# Mutations in a minibinder against Zasmidium cellare Ecp2

The target was the Ecp2 effector protein domain-containing protein from Zasmidium cellare ATCC 36951.

Target sequence: MQTFVTILSLLLLFSTTGFAHPAPNALASPDDVPLERRDNVRCYHGGYATTRAKLTKAIDDFCDKVHSDGGLRKNKAVEKSFSLGNSAETIISVKPKQCSAIDKDLQCKITLRQAVDECNTDSANFKQGGTVDTGCAKWRVDPNL

Starting binder sequence: PPARPAPPYTAEERRRLRRYLELLRERRAQGLNPFAGMTEEQRQGRALAARFLARMKASPPFTQAVMNALSPDDREIFVMAIDSLSQ

A model of the two together, with the target as the first chain:
């Protein structure tokens, strides 16, 4: 029962459930954590901005599609565009490096949300996107007009 | 470039846009729908936002200049104002 998603169960994503799965939380022991402790978020600053809600919808659709297609493959990038209205679109991509597949729908959604939530932290309704380098892959959210 | 890079819109346009965005923030703070206004000021502000959007669609450099020039207080409401133009 793969199920699940318990770790994602709602709000727990933001509590110390960063532990919901095997890995210890990022708050506890800094250097014993696997490669994923090395996340590097870089924010866009000059691009088109949209709302968190539109970007998270696109992220969820992207990650659901990747999951239904069998997950990421080694050395194969996935990139898709999603309409934001007004002829705007967001590009969402992931380029795998050292990991052969996205473990779960949750990690895809969690990681891409970092590119939104850790950038433009002054507002949920002015998000320019960014990239996340997890060591296993480089992830990108890039709204454009 | 021979001319100094100037903002792609005039200081007057910037002041009018900022005033419109301020009006929208005030209406939202009052619990009103900020986009359901019939005042002349609201109508002129919406028309100005539509002109900005049209130019942003035609020019990625203009889009970047607008986004970079928005003050922190104007950023969220500007995106909402642009979104309101699509429906």
């Amino acid at each position: 029962m793969q199920t699940f998603v318990t770790i994602l169960s709602l709000l727990l994503l933001f509590s110390t459930t960063g532990f919901a799965h095997p890995a210890p939380n990022a708050l506890a022991s800094p250097d014993d954590v696997p490669l994923e402790r090395r996340d590097n978020v870089r924010c866009y600053h000059g691009g088109y901005a949209t709302t968190r809600a539109k970007l998270t919808k696109a992220i969820d659709d992207f990650c659901d599609k990747v999951h239904s297609d069998g997950g990421l493959r080694k050395n194969k990038a996935v990139e898709k565009s999603f309409s934001l209205g007004n002829s705007a679109e967001t590009i969402i991509s992931v380029k795998p490096k050292q990991c052969s597949a996205i473990d779960k729908d949750l990690q895809c959604k969690i990681t891409l949300r970092q590119a939104v939530d850790e950038c433009n932290t002054d507002s949920a309704n002015f998000k320019q996107g960014g990239t996340v380098d997890t060591g296993c892959a480089k992830w990108r959210v890039d709204p454009n007009l | 470039p021979p001319a100094r890079p100037a903002p792609p819109y005039t200081a007057e346009e910037r002041r009018r846009l900022r005033r419109y965005l301020e009006l929208l923030r005030e209406r939202r703070a009052q619990g009103l729908n900020p986009f359901a206004g019939m005042t002349e000021e609201q109508r002129q502000g919406r028309a100005l936002a539509a002109r900005f959007l049209a130019r942003m669609k035609a020019s990625p450099p203009f889009t970047q200049a607008v986004m970079n020039a928005l003050s922190p207080d104007d950023r969220e409401i500007f995106v909402m104002a642009i979104d309101s133009l699509s429906q």

All structures and binding effects described here were predicted by computation, and none was measured experimentally.

## 1. Q64->N + M80->L + S86->G

Predicted affinity was higher with Q64->N + M80->L + S86->G, and this variant replaced the starting binder as the template, the best design so far. In binder helix 4, L80 rested against target N125, whereas methionine had made no steady contact. In helix 3, N64 gave up glutamine's contact with target G46 and only grazed G47, while M67 gained a contact with target A49. Binder position 86 remained marginal. Better nonpolar packing may have helped, though no mutation could be credited alone.

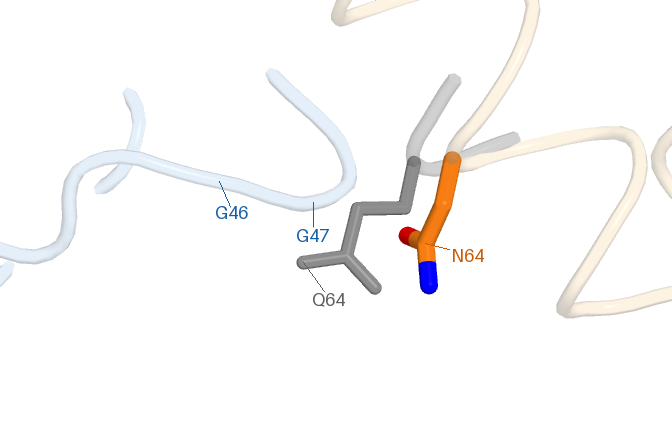
Q64->N near target G46 and G47, with the old side chain gray, the new one orange and target residues blue. Only one of the repeated predictions is pictured each time, with dashes for its possible hydrogen bonds; a bond that most other predictions lack is treated as absent in the text.

## 2. K57->N + R75->Y + L80->H

The combination K57->N + R75->Y + L80->H had much lower predicted affinity, and no reliable complex was modelled. In the template, K57 of helix 2 lay against target N86 and L145, R75 of helix 4 against target F126, and L80 against target N125. Each offered an aliphatic surface that a short amide or rigid ring might not reproduce.

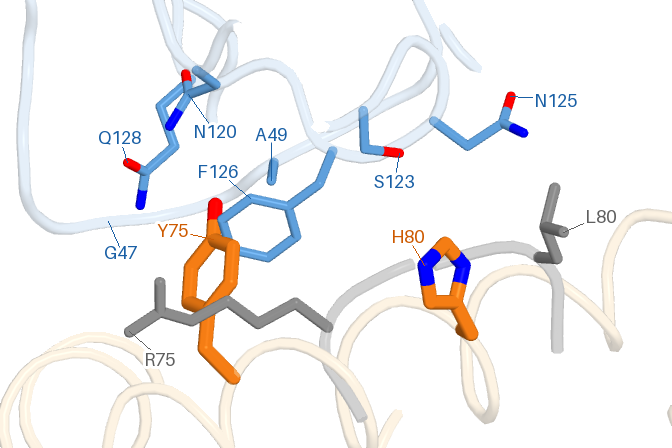
R75->Y + L80->H overlaid on the template pose, near target S123, N125 and F126.

## 3. D83->E

On its own, D83->E left predicted affinity much lower. Glutamate preserved this helix 4 position's salt bridge to target K54 and added a hydrogen bond to target T50, while binder N64 touched target G46. However, binder E76 lost its hydrogen bond to target S123, and L80 lost contact with target N125. The extra methylene probably shifted the helix, so local gains came at a cost elsewhere.

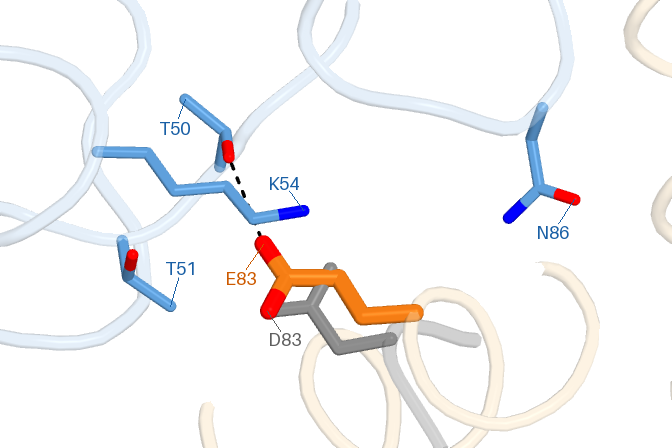
D83->E beside target T50, T51 and K54.

## 4. K57->R + L70->R + E76->Q

With K57->R + L70->R + E76->Q, predicted affinity was far lower and the binding mode uncertain. The template's K57 had leaned on target N86 and L145, loop residue L70 had brushed target F126, and E76 in helix 4 had hydrogen-bonded to target S123 and N125. Neutralizing that acceptor could have weakened the bonds, although either new arginine might also have interfered.

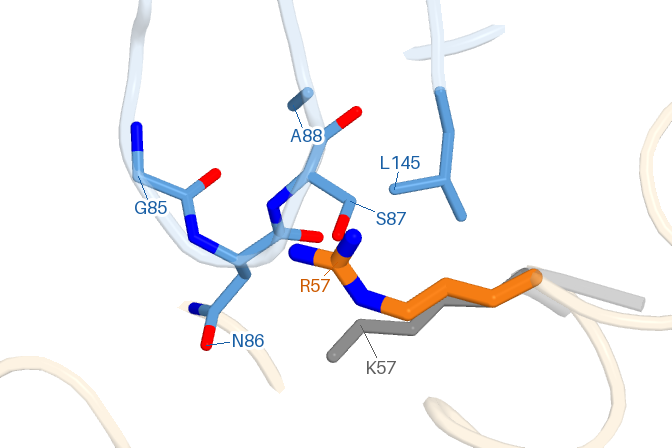
K57->R overlaid on the template pose, near target N86, S87 and L145.

## 5. L53->A + E76->R

Predicted affinity was also much lower for L53->A + E76->R, which gave no dependable pose. Alanine removed most of a helix 2 side chain that had covered target N86 and L145. Arginine put a long hydrogen-bond donor where glutamate had accepted bonds from target S123 and N125. Either loss could have accounted for the result.

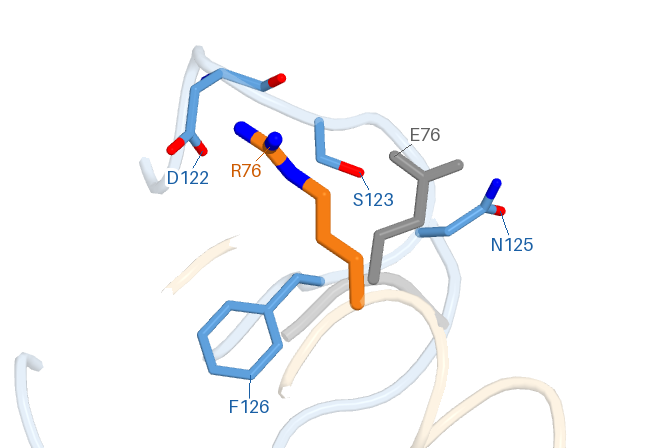
E76->R overlaid on the template pose, near target D122, S123 and N125.

## 6. E76->D

The single mutation E76->D gave higher predicted affinity and entered the template. Aspartate retained the hydrogen bonds to target S123 and N125 and added one to the N125 backbone. The shorter, less flexible side chain apparently held the same charge in a better position for this target loop.

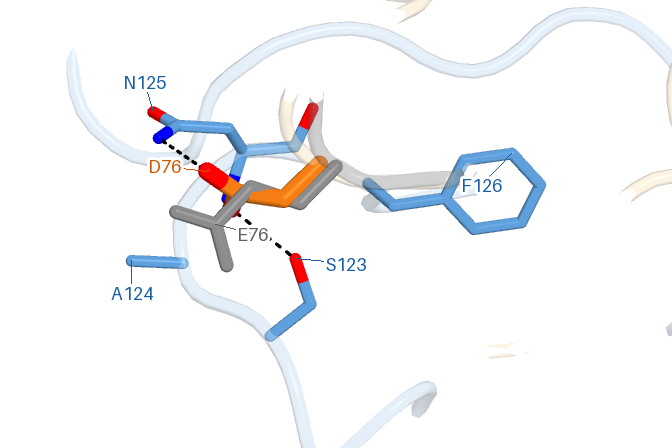
E76->D beside the target loop from S123 to F126.

## 7. T63->V + M67->F

For T63->V + M67->F, both in helix 3, predicted affinity was higher, and the pair was carried forward. Threonine had touched target Y48, whereas valine sat against G47. Methionine had contacted target Y48 and F126 in the template, and phenylalanine reached A49 as well. A broad ring plausibly suited this aromatic patch, but its contribution was not separated from valine's.

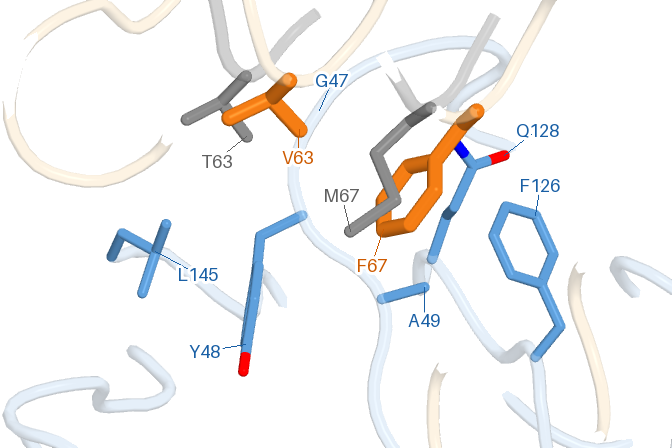
T63->V + M67->F beside target G47, Y48, A49 and F126.

## 8. V63->Y + F67->K + R75->V

The variant V63->Y + F67->K + R75->V had far lower predicted affinity, and the binder moved to a different site. The old contacts of these positions with target G47, Y48, A49 and F126 disappeared. Instead, Y63 met target I110 and Q114, V75 met target L106, and K67 formed a salt bridge to target D39 and hydrogen bonds to T111 and Q114. These new bonds apparently could not replace the original nonpolar fit.

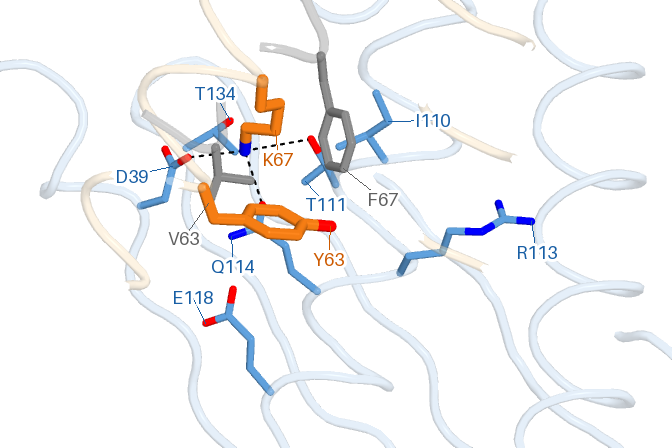
V63->Y + F67->K near target D39, I110, T111 and Q114, with the old binder overlaid on the new pose.

## 9. M56->I

After M56->I, predicted affinity was much lower, and the binder could not be placed with confidence. From helix 2, methionine had spanned target Y48 and L145. Isoleucine is also hydrophobic, but shorter and branched near the backbone, which suggested that reach and shape mattered here.

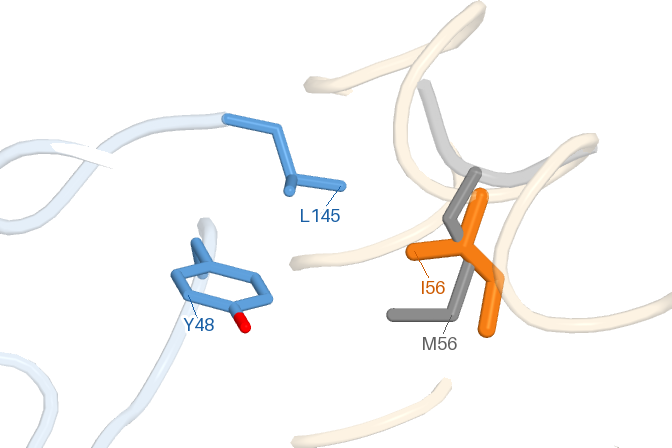
M56->I overlaid on the template pose, near target Y48 and L145.

## 10. N64->Q + R75->Q

Together, N64->Q + R75->Q gave much lower predicted affinity and no trustworthy complex. In the current template, N64 hydrogen-bonded to the backbone of target G47, a bond that a longer amide might miss. Glutamine at 64 had allowed a defined pose in the starting binder, however, so suspicion also fell on the loss of R75 against target F126.

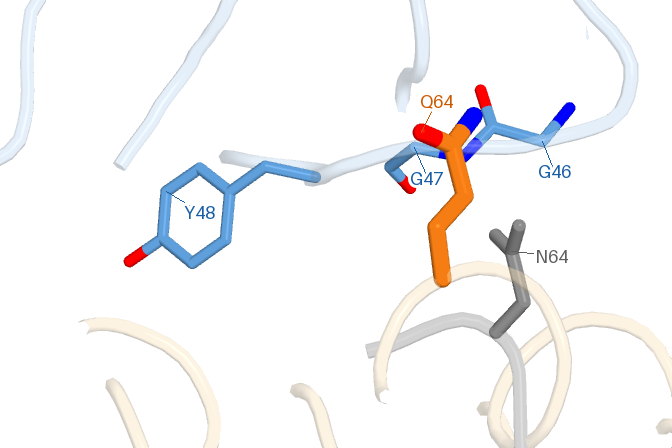
N64->Q overlaid on the template pose, near target G46, G47 and Y48.

## 11. R75->M + L80->M

Predicted affinity was far lower with R75->M + L80->M, and the pose was unresolved. Returning to M80 risked leucine's contact with target N125. M75 kept a long chain but lacked the guanidinium group, which can interact favorably with rings such as target F126. That loss may have mattered, although it was not tested alone.

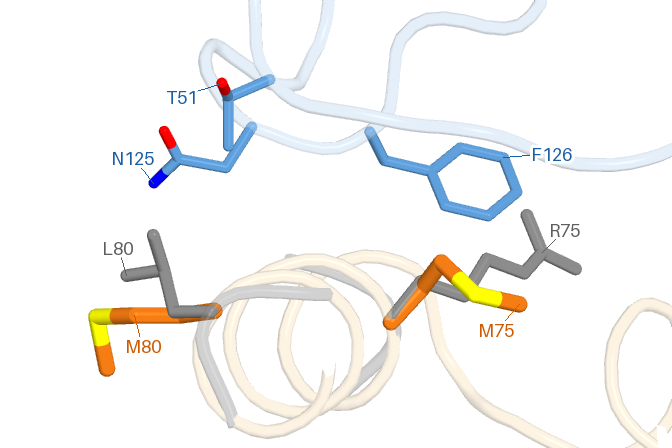
R75->M + L80->M overlaid on the template pose, near target N125 and F126.

## 12. V63->M + N64->T

The mutations V63->M + N64->T led to much lower predicted affinity, without a credible pose. Both template residues had engaged target G47, valine through packing and asparagine through a hydrogen bond to its backbone. Methionine may have crowded this close approach, or threonine may have been too short to keep the bond.

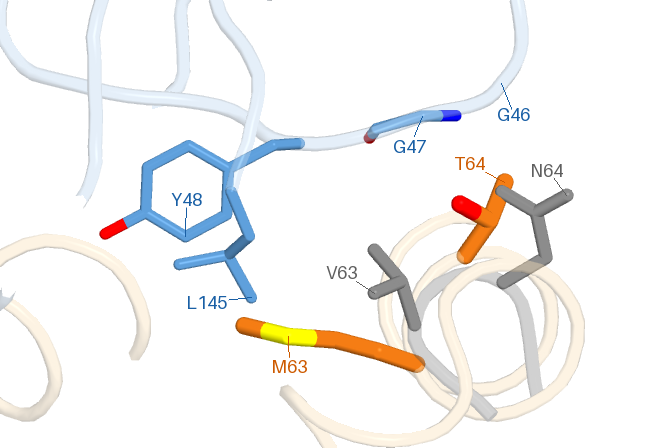
V63->M + N64->T overlaid on the template pose, near target G46, G47 and Y48.

## 13. K57->D + D83->E

With K57->D + D83->E, predicted affinity was much lower and no clear binding mode emerged. The template's K57 hydrogen-bonded to the backbone of target N86 and lay along L145, roles poorly suited to a short carboxylate. Lengthening D83, the partner of target K54, had already been costly in variant 3, so the effect of D57 remained uncertain.

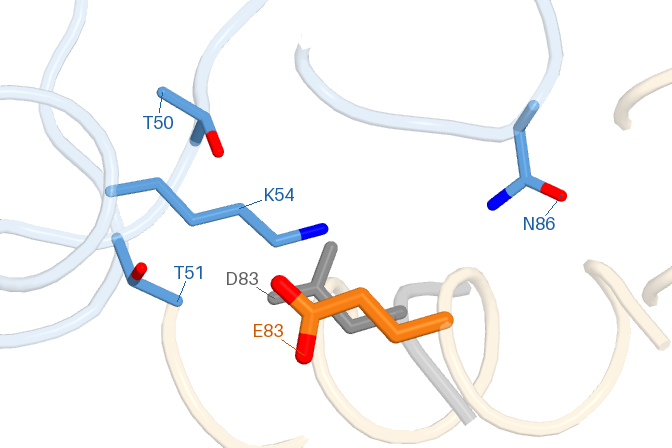
D83->E overlaid on the template pose, near target T50, T51 and K54.

## 14. V79->E

V79->E alone gave far lower predicted affinity and left the binder's placement in doubt. Valine in helix 4 had nestled among target A49, T50, N125 and F126. Glutamate would probably have buried a charge there without a compensating partner.

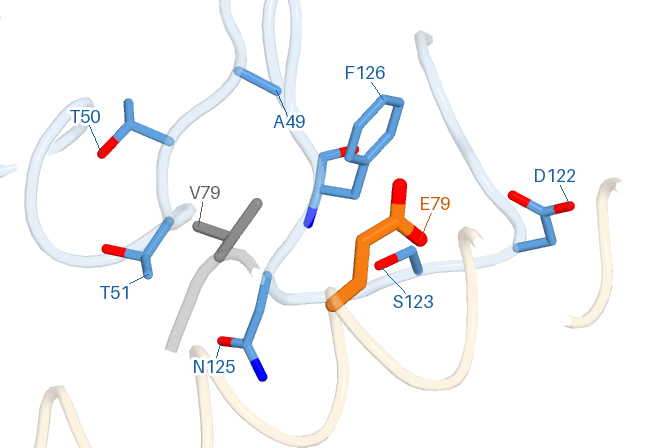
V79->E overlaid on the template pose, near target A49, T50, N125 and F126.

## 15. K57->R + D76->E + G86->S

Predicted affinity was essentially unchanged by K57->R + D76->E + G86->S, and the template was retained. R57 kept the hydrogen bond to the target N86 backbone and the contact with L145, though it packed less against N86. E76 still bonded to target S123 and N125 but lost the bond to the N125 backbone. Binder S86 only skimmed the target. These conservative exchanges were tolerated together, although opposing effects might have cancelled.

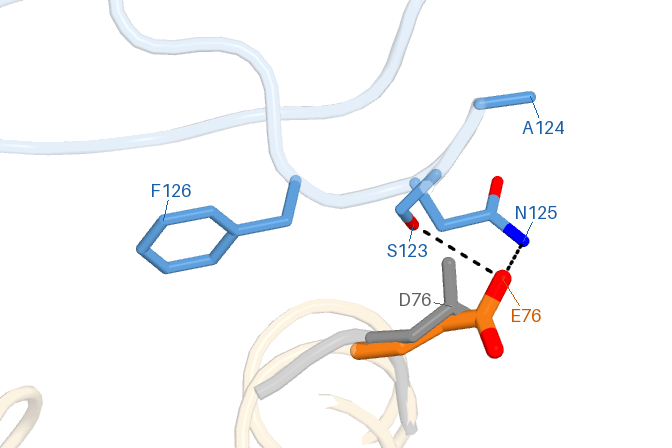
D76->E beside target S123, N125 and F126.

## 16. F67->Y + V79->I + L85->N

For F67->Y + V79->I + L85->N, predicted affinity was much lower and the modelled complex unreliable. F67 and V79 had both contacted target A49 and F126, so an added hydroxyl or methyl group could have overfilled that shared space. L85 in helix 4 had only grazed target N86, leaving its role unclear.

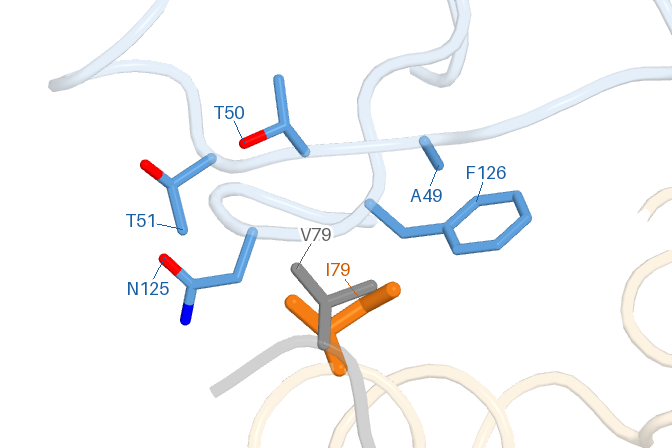
V79->I overlaid on the template pose, near target A49, T50 and F126.

## 17. R28->Q + L80->E

The pair R28->Q + L80->E had far lower predicted affinity, with no well-defined pose. R28 in helix 1 had made only glancing contact with target N125, whereas L80 had rested against it. Replacing that leucine with a charge near binder D76 and D83 seemed the likelier cause, though it was not isolated.

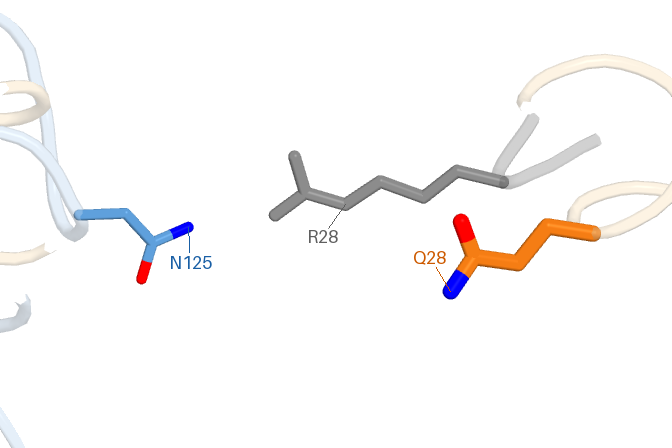
R28->Q overlaid on the template pose, near target N125.

## 18. F67->H

With F67->H, predicted affinity stayed about the same, and the template kept phenylalanine. Histidine preserved the contacts with target Y48 and F126, lost that with A49, and added a hydrogen bond to the target G47 backbone. The smaller ring appeared to trade some packing for a polar bond at little net cost.

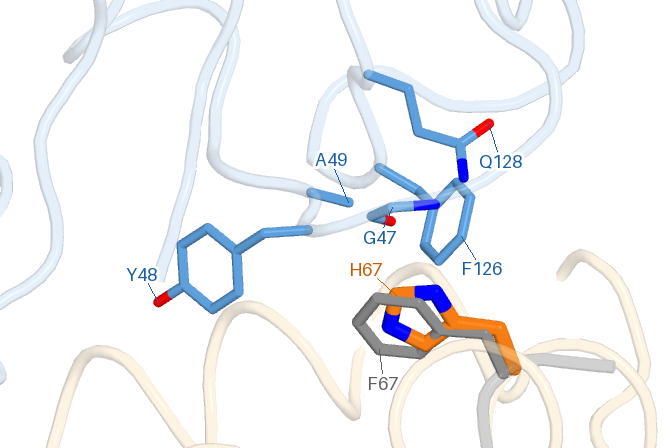
F67->H beside target G47, Y48, A49 and F126.

## 19. V63->K + R75->Q + D83->S

Predicted affinity was much lower for V63->K + R75->Q + D83->S, and no convincing pose was found. Lysine put a long, charged chain where valine had met target G47, glutamine replaced the arginine against target F126, and serine could not form the salt bridge to target K54. Any of these could have contributed.

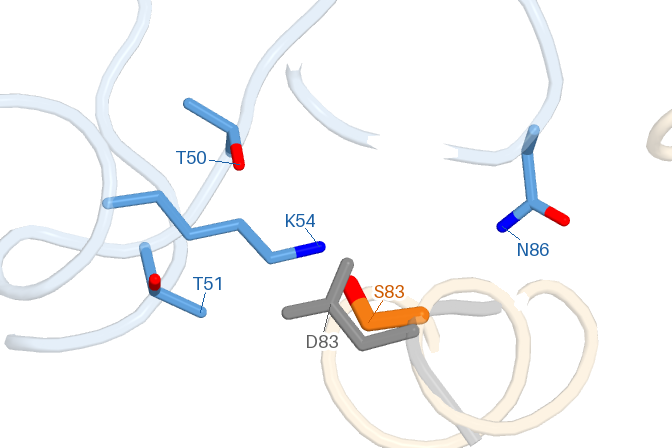
D83->S overlaid on the template pose, near target T50, T51 and K54.

## The final design and what the target favored

Variant 7 was the best design overall, with a confidently modelled interface and much higher predicted affinity than the starting binder. It carried T63->V + Q64->N + M67->F + E76->D + M80->L + S86->G.

Final binder sequence: PPARPAPPYTAEERRRLRRYLELLRERRAQGLNPFAGMTEEQRQGRALAARFLARMKASPPFVNAVFNALSPDDRDIFVLAIDSLGQ

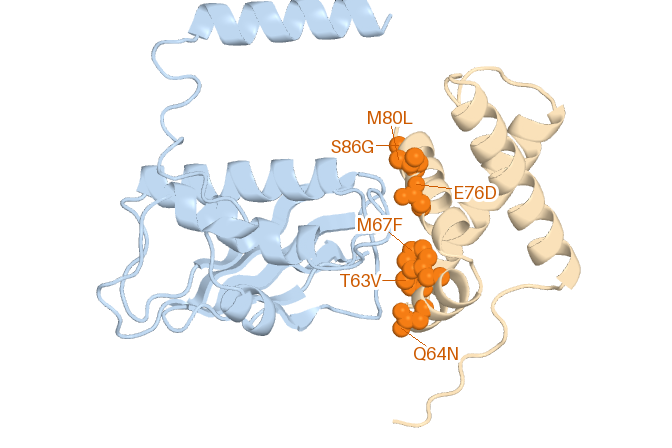
The final complex, with the target pale blue, the binder pale orange and side chains that differ from the start shown as orange spheres.

The predictions favored a closely fitted nonpolar center. Binder position 67 suited a ring, phenylalanine or histidine, against target Y48 and F126, with compact V79 alongside. M56 and L53 covered target L145, while V63 and L80 met target G47 and N125. R75 lay against target F126, and every replacement lowered predicted affinity, though always in company with other mutations.

Around that center, the predictions favored polar groups of the right length. Aspartate was preferred at binder 76, for target S123 and N125, and at 83, for target K54. The target's loop backbone also supplied partners: G47 for binder N64, and N86 for lysine or arginine at 57 and for the backbone of binder I82.

The clearest mutations to avoid, each predicted to be costly on its own, were the charged V79->E, the branched M56->I and the longer D83->E. Keeping a side chain's chemical class was not enough, because its length and shape also had to fit.